# Editing an antibody Fv against Neurocan core

Target, Neurocan core from Paramuricea clavata (possibly a single domain): MCYIVGNKTSHDYLTWPEAEKKCQRIGNNGHLVSIHSQSQQNFIRSLQRRRESIPMWIGLNDLGTEANYKWTDESTYNYSNWASGQPDNYFRKEDCIHLVVGTGTWNDNNCHENKYSYICKAYNGMCIYAPLFIFKILHII

Starting Fv, numbered sequentially along each chain: VH: QVQLQESGPGLVKPSQTLSLTCTVSAYSDTDNVTDNWIRQHPGKGLEWIGYINDFGYTNYNPSLKSRVTISRDTSKNQFSLKLSSVTAADTAVYYCARFNIYYTSDSWGQGTTLTVSS VL: DIQMTQSPSSLSASVGDRVTITCRASQNIYYYLAWYQQKPGKVPKPLIYSASKLYSGVPSRFSGSGSGTDFTLTISSLQPEDVATYFCHQDQRSPFTFGAGTKLELK

Structure prediction before any mutation:
């Protein structure tokens, strides 16, 4: 399993549906990332630090049934890392989940009106450096 | 405006390999697109065959996966479909199409008719 | 595979009529539904994306609605140039699939 982080430029900031669509088309069984443990959360936080100026979409959403959160990859929702006071469905029906800048905790937001960076996961037989931007990021690590 | 044009034979004999090429006549950013093959059987709906993306990753309709190869020649701004072991059931109009994730433009070729006949 | 069921398979309507075409997905596809228009001898032309959003240049008489599994394309006042076959298309999950089409004719 390999992880793909959105490019640094605002041209690669996407709505949640655009981000999930891109993740699905990058590689085998691609999706926005799912998170199932504190150790995985810590790893994802380390990837997020490359994009500290903008929130990052993850695969959690309640688009199928309001307040029933599911991962796009259909994995079990068995771990959470919500920011304090979240999720807050007070003004929204269609909530998609992003990492909060600076903390990596989870916040819900409108899926269609916000453009953020993103983290994908995919399988393809090697740890993908997707295009040149992702390769450069991983090389710097 | 991106324009796509299919080329290839109009007639193929059973058991042969169909080979089609799509030429892209204007450059666009391929970072957020898929280059697709789609076919339309006589009097029926559309069937997605597969795509190739910017990195060369391919995704095929499982119903056709054993017979399909999609490839890209970036030096010629072309991508191609090969469909092996064709039968009469493969008779259709074949379209190439470039879809993007932003939904700001989808581009289709004009279509090319393939007939499989002895 | 996600099956897309369109209804009706064909219909006739008069200029000025409100026309409604439906599409049902066999599984939840959220908002990943598009509508295409195909005139005889022509390539499919995109009309609607993300269930309800118009492509640039599409007349405002076209609208889309729905989410999840049930979707509707509406033409508020039919024009002669709207005679075509209409397809829904899901791109939520591979293999990407199309409805069988709805043939719209003038009375």
């Amino acid at each position: 399993m390999c992880y793909i982080v959105g490019n640094k430029t605002s041209h690669d900031y996407l709505t949640w549906p655009e981000a999930e669509k891109k993740c699905q088309r990058i590689g085998n069984n691609g999706h926005l990332v799912s998170i199932h443990s504190q150790s995985q959360q810590n790893f994802i936080r380390s990837l997020q630090r490359r994009r500290e100026s903008i929130p990052m979409w993850i695969g959690l959403n309640d688009l199928g049934t309001e307040a029933n959160y599911k991962w796009t990859d259909e994995s079990t929702y068995n771990y959470s890392n919500w920011a304090s006071g979240q999720p807050d469905n007070y003004f929204r029906k269609e909530d998609c989940i992003h990492l909060v800048v600076g903390t990596g905790t989870w916040n819900d937001n409108n899926c269609h009106e916000n453009k953020y960076s993103y983290i994908c996961k995919a399988y393809n037989g090697m740890c993908i450096y997707a295009p040149l931007f992702i390769f450069k990021i991983l090389h710097i690590i | 405006q991106v324009q796509l044009q299919e080329s290839g034979p109009g007639l193929v004999k059973p058991s042969q390999t169909l080979s089609l090429t799509c030429t892209v006549s204007a450059y666009s950013d391929t970072d957020n697109v898929t280059d697709n093959w789609i076919r339309q059987h006589p009097g029926k709906g559309l069937e997605w065959i597969g795509y190739i993306n910017d990195f060369g990753y391919t995704n095929y309709n499982p119903s056709l996966k054993s017979r399909v190869t999609i490839s890209r020649d970036t030096s010629k701004n072309q991508f191609s479909l090969k469909l092996s072991s064709v039968t009469a059931a493969d008779t259709a109009v074949y379209y190439c199409a470039r879809f993007n994730i932003y939904y700001t433009s989808d581009s289709w070729g004009q279509g090319t008719t393939l007939t499989v006949s002895s | 595979d996600i099956q897309m069921t369109q209804s009706p398979s064909s219909l006739s309507a008069s200029v000025g009529d409100r026309v409604t075409i439906t599409c049902r997905a066999s599984q939840n596809i959220y908002y990943y539904l598009a509508w295409y228009q195909q005139k005889p001898g022509k390539v499919p032309k995109p009309l609607i994306y993300s269930a309800s959003k118009l492509y640039s240049g599409v007349p405002s008489r076209f609208s889309g609605s729905g989410s999840g599994t049930d979707f509707t394309l509406t033409i508020s006042s039919l024009q002669p140039e709207d005679v075509a076959t209409y397809f829904c298309h899901q791109d939520q999950r591979s293999p990407f699939t199309f409805g069988a089409g709805t043939k719209l004719e003038l009375k």

All structures and changes in binding were computed, and none was measured.

## Step 1. VH Y103R + VL Y31I

In the VH Y103R + VL Y31I variant, the predicted hold on the target was weaker. VH Y103 in CDR-H3 had hydrogen-bonded to and packed against target K21, and VL Y31 in CDR-L1 had rested on target H112. The variant could not be placed reliably, although a positive arginine beside K21 and the loss of a ring against H112 were both plausible costs. The starting design remained the running best.

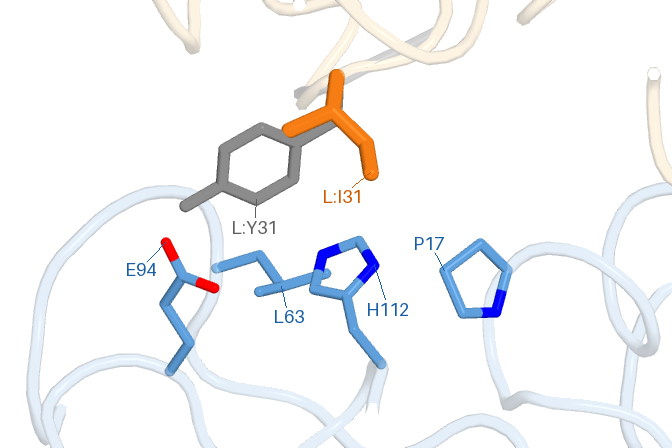
VL Y31I, overlaid on the earlier pose near target P17, L63, E94 and H112, with the old side chain gray, the new one orange and target residues blue. The close-ups each come from a single predicted structure, whose polar contacts are dashed; the description keeps to bonds found in a majority of the models.

## Step 2. VH D31S + VL N28Q

Modeled here was VH D31S + VL N28Q, which appeared to enhance binding. Neither aspartate nor serine at VH 31 in CDR-H1 made lasting contact with the target, and VL 28 in CDR-L1 only grazed target G64 before and after. The contacts did not explain the gain. Both edits entered the running best.

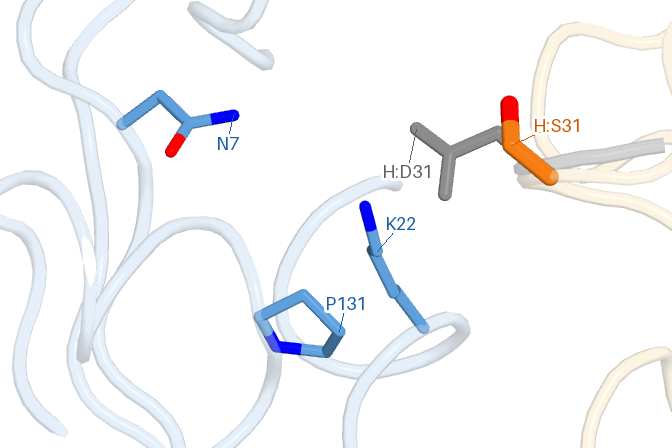
VH D31S with target N7, K22 and P131.

## Step 3. VL Y30W + VL K53N

VL Y30W + VL K53N seemed to diminish predicted affinity. Tryptophan at VL 30 in CDR-L1 lay against target L63, as tyrosine had, while VL 53 in CDR-L2 had no persistent contact in either form. The contacts offered no reason for the decline, and the pair was dropped.

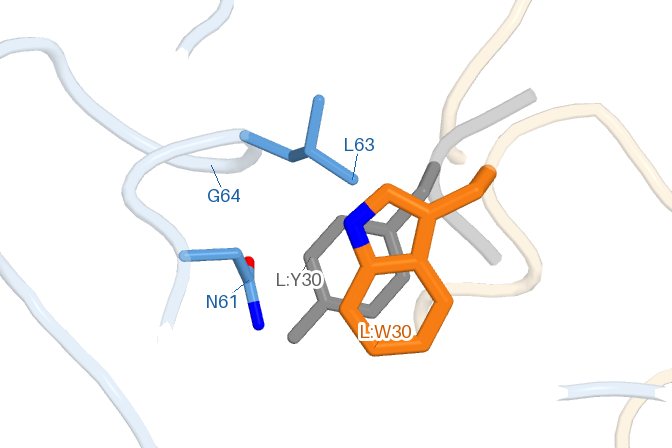
VL Y30W with target N61, L63 and G64.

## Step 4. VH Y57S + VH Y103L

With VH Y57S + VH Y103L swapped in, the Fv ended up a much weaker binder in the prediction. VH Y57 in CDR-H2 had covered target loop residues G27 and N28 and hydrogen-bonded to N28, including its backbone. No dependable pose emerged. Serine probably lacked the reach to replace that tyrosine, and leucine at VH 103 could not supply the hydrogen bond to target K21. Neither edit was kept.

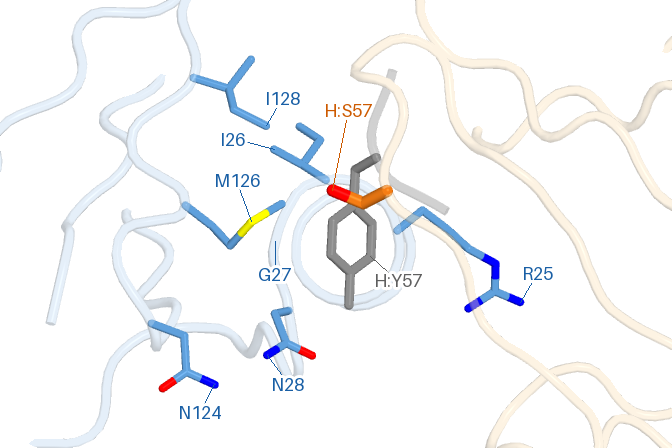
VH Y57S with target R25, I26, G27 and N28.

## Step 5. VH Y57S + VL K53N

The predicted effect of VH Y57S + VL K53N was to weaken binding greatly. Again the pose was uncertain, this time with VH Y103 intact. Because VL K53 had made no regular contact, losing the VH Y57 ring from target G27 and N28 was the likelier cause, though it was not isolated. The running best stood.

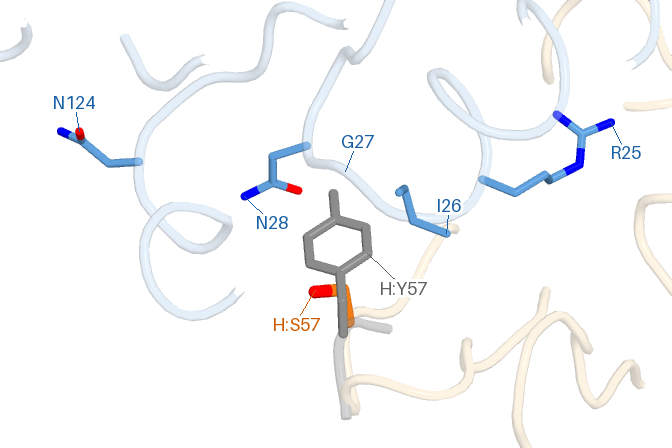
VH Y57S with target R25 through N28 and N124.

## Step 6. VH N53S + VL Y31F

Against the target, the VH N53S + VL Y31F variant was predicted to outperform the running best. VH N53 in CDR-H2 had hydrogen-bonded to the backbone of target helix residues R25 and I26; the smaller serine kept the R25 bond and also packed against that residue. VL F31 touched target P17, L63 and H112 just as tyrosine had, suggesting that the hydroxyl was dispensable on this largely nonpolar patch.

Elsewhere, VH I101 gained packing on target E18, and VL D91 a backbone hydrogen bond to target K21. VH Y51 lost its hydrogen bond and packing with target R25, and VH Y103 its packing on K21. The benefit could not be assigned to either edit alone, and both were carried forward.

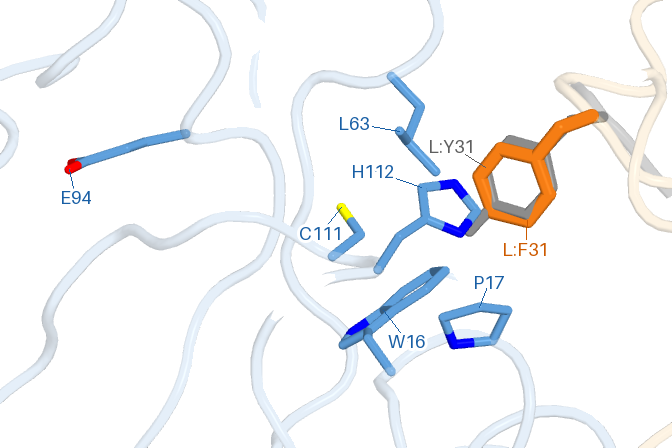
VL Y31F with target W16, P17, L63 and H112.

## Step 7. VH S53G + VH Y102D

In the VH S53G + VH Y102D variant, the modeled hold on the target was essentially unchanged. Glycine gave up the serine's contacts with target R25, and aspartate in CDR-H3 only brushed target L14 and E18, where tyrosine had packed. A few neighboring contacts also disappeared. New hydrogen bonds from VH Y57 to target N28 and from VH Y103 to target K21, along with VH Y51 packing on R25, may have compensated. The running best was retained.

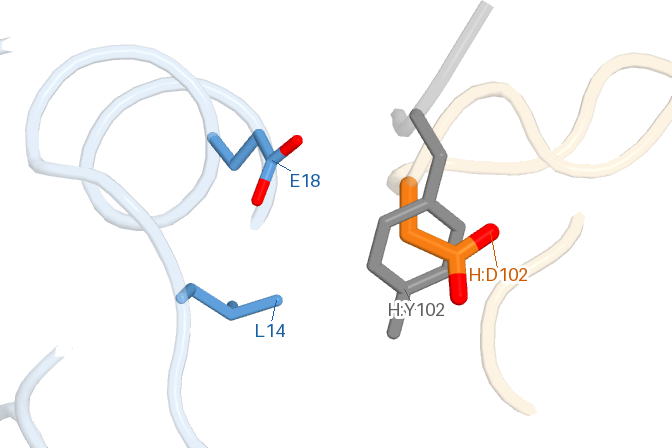
VH Y102D with target L14 and E18.

## Step 8. VH Y57S + VL K53Q

The next model carried VH Y57S + VL K53Q, which appeared to impair binding. VH Y57 had spanned target R25 through N28, whereas serine made only a hydrogen bond to the R25 backbone. VL Q53 lost the lysine's faint contact with target H112, and VH N32 stopped packing on target K22. One hydrogen bond apparently did not make up for a broad aromatic surface. The edits were discarded.

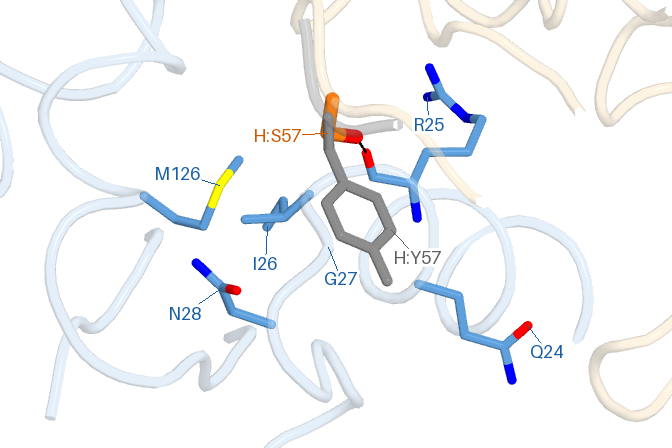
VH Y57S with target Q24 through N28 and M126.

## Step 9. VH Y57Q + VL F31W

VH Y57Q + VL F31W seemed to diminish computed affinity sharply. Glutamine lay against target G27 and M126 but no longer covered R25, I26 or N28. Tryptophan kept the phenylalanine's contacts and added target E94 and C111, while VH N32 and VH I101 lost packing on target K22 and E18, respectively. The result fitted a need for the ring at VH 57, although the bulkier VL W31 might also have shifted the Fv. Neither edit was adopted.

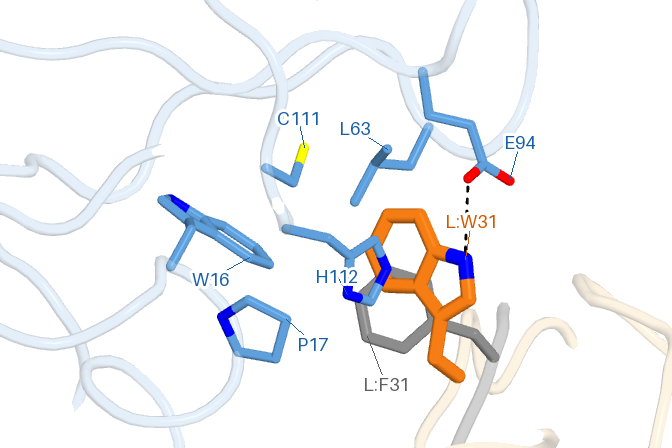
VL F31W with target P17, L63, E94, C111 and H112.

## Step 10. VH Y51D + VH Y102F

Swapping in VH Y51D + VH Y102F gave a far weaker predicted binder. VH D51 in CDR-H2 formed a salt bridge with target R25, which tyrosine had only skimmed, and VH F102 added target K22 to its contacts with L14 and E18. Despite these and other gains, VH S53 lost its hold on R25 and VH N32 its packing on K22. The salt bridge may not have repaid the cost of burying a charge and disturbing its neighbors. The running best stayed in place.

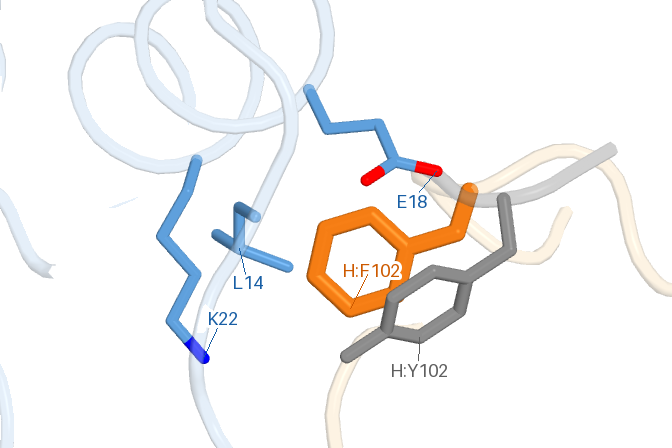
VH Y102F with target L14, E18 and K22.

## Step 11. VH I101E + VL D91Y

VH I101E + VL D91Y was predicted to weaken binding severely. VH I101 in CDR-H3 had nestled among target L14, E18, K21, K22 and R25, and VL D91 in CDR-L3 had held K21 through a salt bridge and a backbone hydrogen bond. The variant had no trustworthy pose. Glutamate might seem suited to such basic neighbors, but isoleucine had probably been using their nonpolar stems, and tyrosine removed a charge partner for K21. Both edits were set aside.

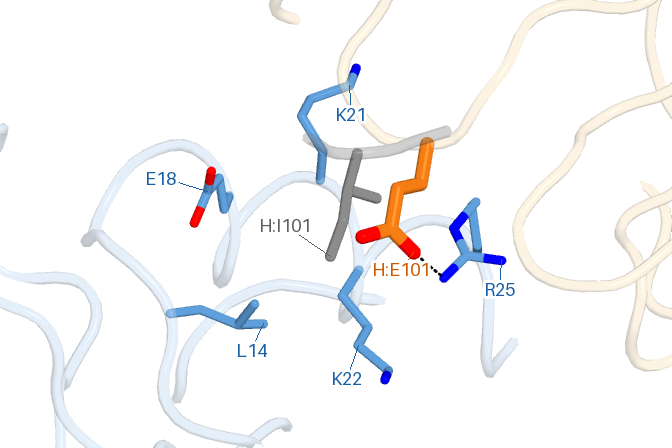
VH I101E with target L14, E18, K21, K22 and R25.

## Step 12. VH S53D + VL Y30Q

The VH S53D + VL Y30Q variant performed far worse than the running best in the model. VH S53 had hydrogen-bonded to the target R25 backbone, and VL Y30 had covered target L63 and G64. The new binding mode was unresolved. Aspartate may have been unwelcome near the backbone carbonyls at the end of the helix, and glutamine offered L63 less nonpolar surface. The pair was not kept.

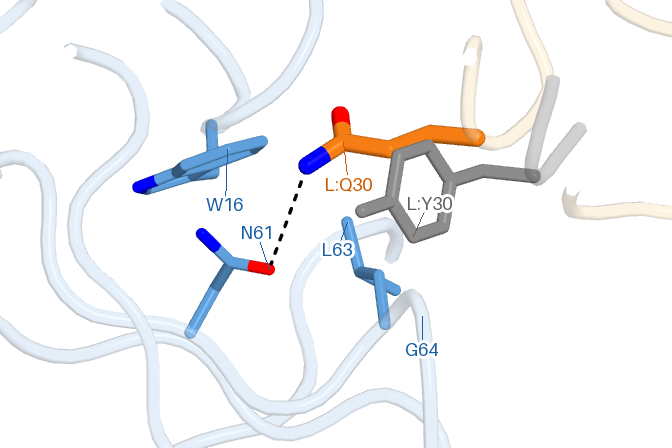
VL Y30Q with target W16, N61, L63 and G64.

## Step 13. VH Y102F + VL Y32R

In the VH Y102F + VL Y32R variant, the computed hold on the target was much weaker. VL Y32 in CDR-L1 had packed on target P17 and K21, and VH Y102 on target L14 and E18. The complex could not be modeled with confidence. Replacing a ring with a positive charge beside K21 was the more drastic change, but VH Y102F had also featured in the decline at step 10 and could not be excluded. The running best was unchanged.

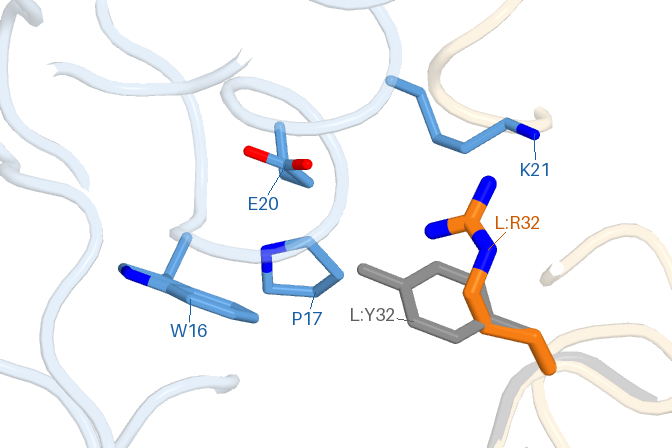
VL Y32R, overlaid on the earlier pose near target W16, P17, E20 and K21.

## Step 14. VL Y30W + VL F96Y

The modeled pair VL Y30W + VL F96Y appeared to enhance binding. Tryptophan kept target L63 and exchanged G64 for W16 and T72. VL Y96 in CDR-L3 lightly touched target K21, as phenylalanine had, and now also Q24, while VH Y57 gained a hydrogen bond to target N28. The broader ring at VL 30 may have helped, but it had not reached W16 or T72 in the unfavorable step 3, so any benefit probably depended on context. Both edits were kept.

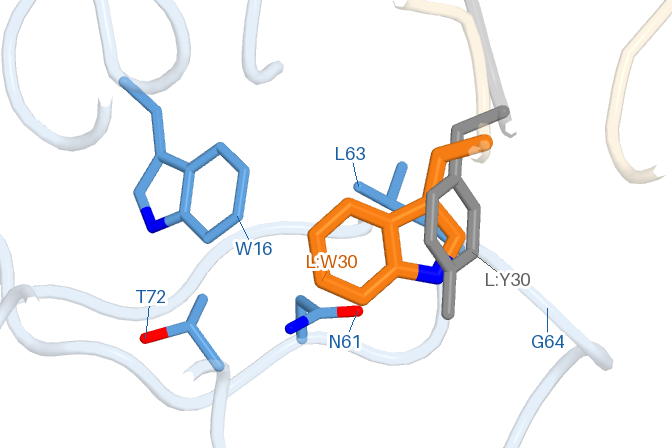
VL Y30W with target W16, L63, G64 and T72.

## Final design and the target's preferences

The best design overall came from step 14 and carried VH D31S + VH N53S + VL N28Q + VL Y30W + VL Y31F + VL F96Y. It was predicted to bind far better than the starting Fv, with moderate confidence in the interface.

Final sequence: VH: QVQLQESGPGLVKPSQTLSLTCTVSAYSDTSNVTDNWIRQHPGKGLEWIGYISDFGYTNYNPSLKSRVTISRDTSKNQFSLKLSSVTAADTAVYYCARFNIYYTSDSWGQGTTLTVSS VL: DIQMTQSPSSLSASVGDRVTITCRASQQIWFYLAWYQQKPGKVPKPLIYSASKLYSGVPSRFSGSGSGTDFTLTISSLQPEDVATYFCHQDQRSPYTFGAGTKLELK

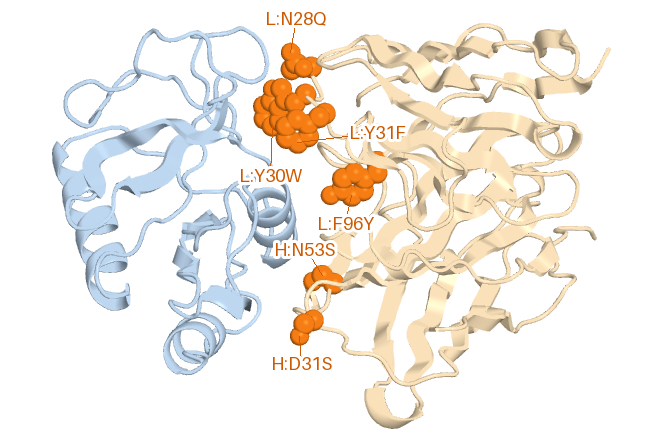
The final complex, with the target pale blue, the binder pale orange and side chains that differ from the start as orange spheres.

The predictions favored a binder that covered the target helix from W16 to I26 and its adjoining loops, largely with aromatic side chains. Tyrosine at VH 57 spanned target R25 through N28, and every variant replacing it lost predicted affinity. In CDR-L1, VL W30, F31 and Y32 covered the surface formed by target W16, P17, L63 and H112. Nonpolar VH I101 sat against the middle of the helix, with VH F55 and a small serine at VH 53 near its end. Polar anchors came from VH N32 to target K22, VL D91 to target K21, the VL Q92 backbone to target Q24, and a salt bridge between VL R93 and target E74.

Since edits always came in pairs, the warnings for individual positions remained inferences. The predictions argued against removing the rings at VH 57, VH 103 or VL 30 to 32, placing arginine beside target K21, and introducing acids at VH 51, 53 or 101 merely because the nearby target residues were basic.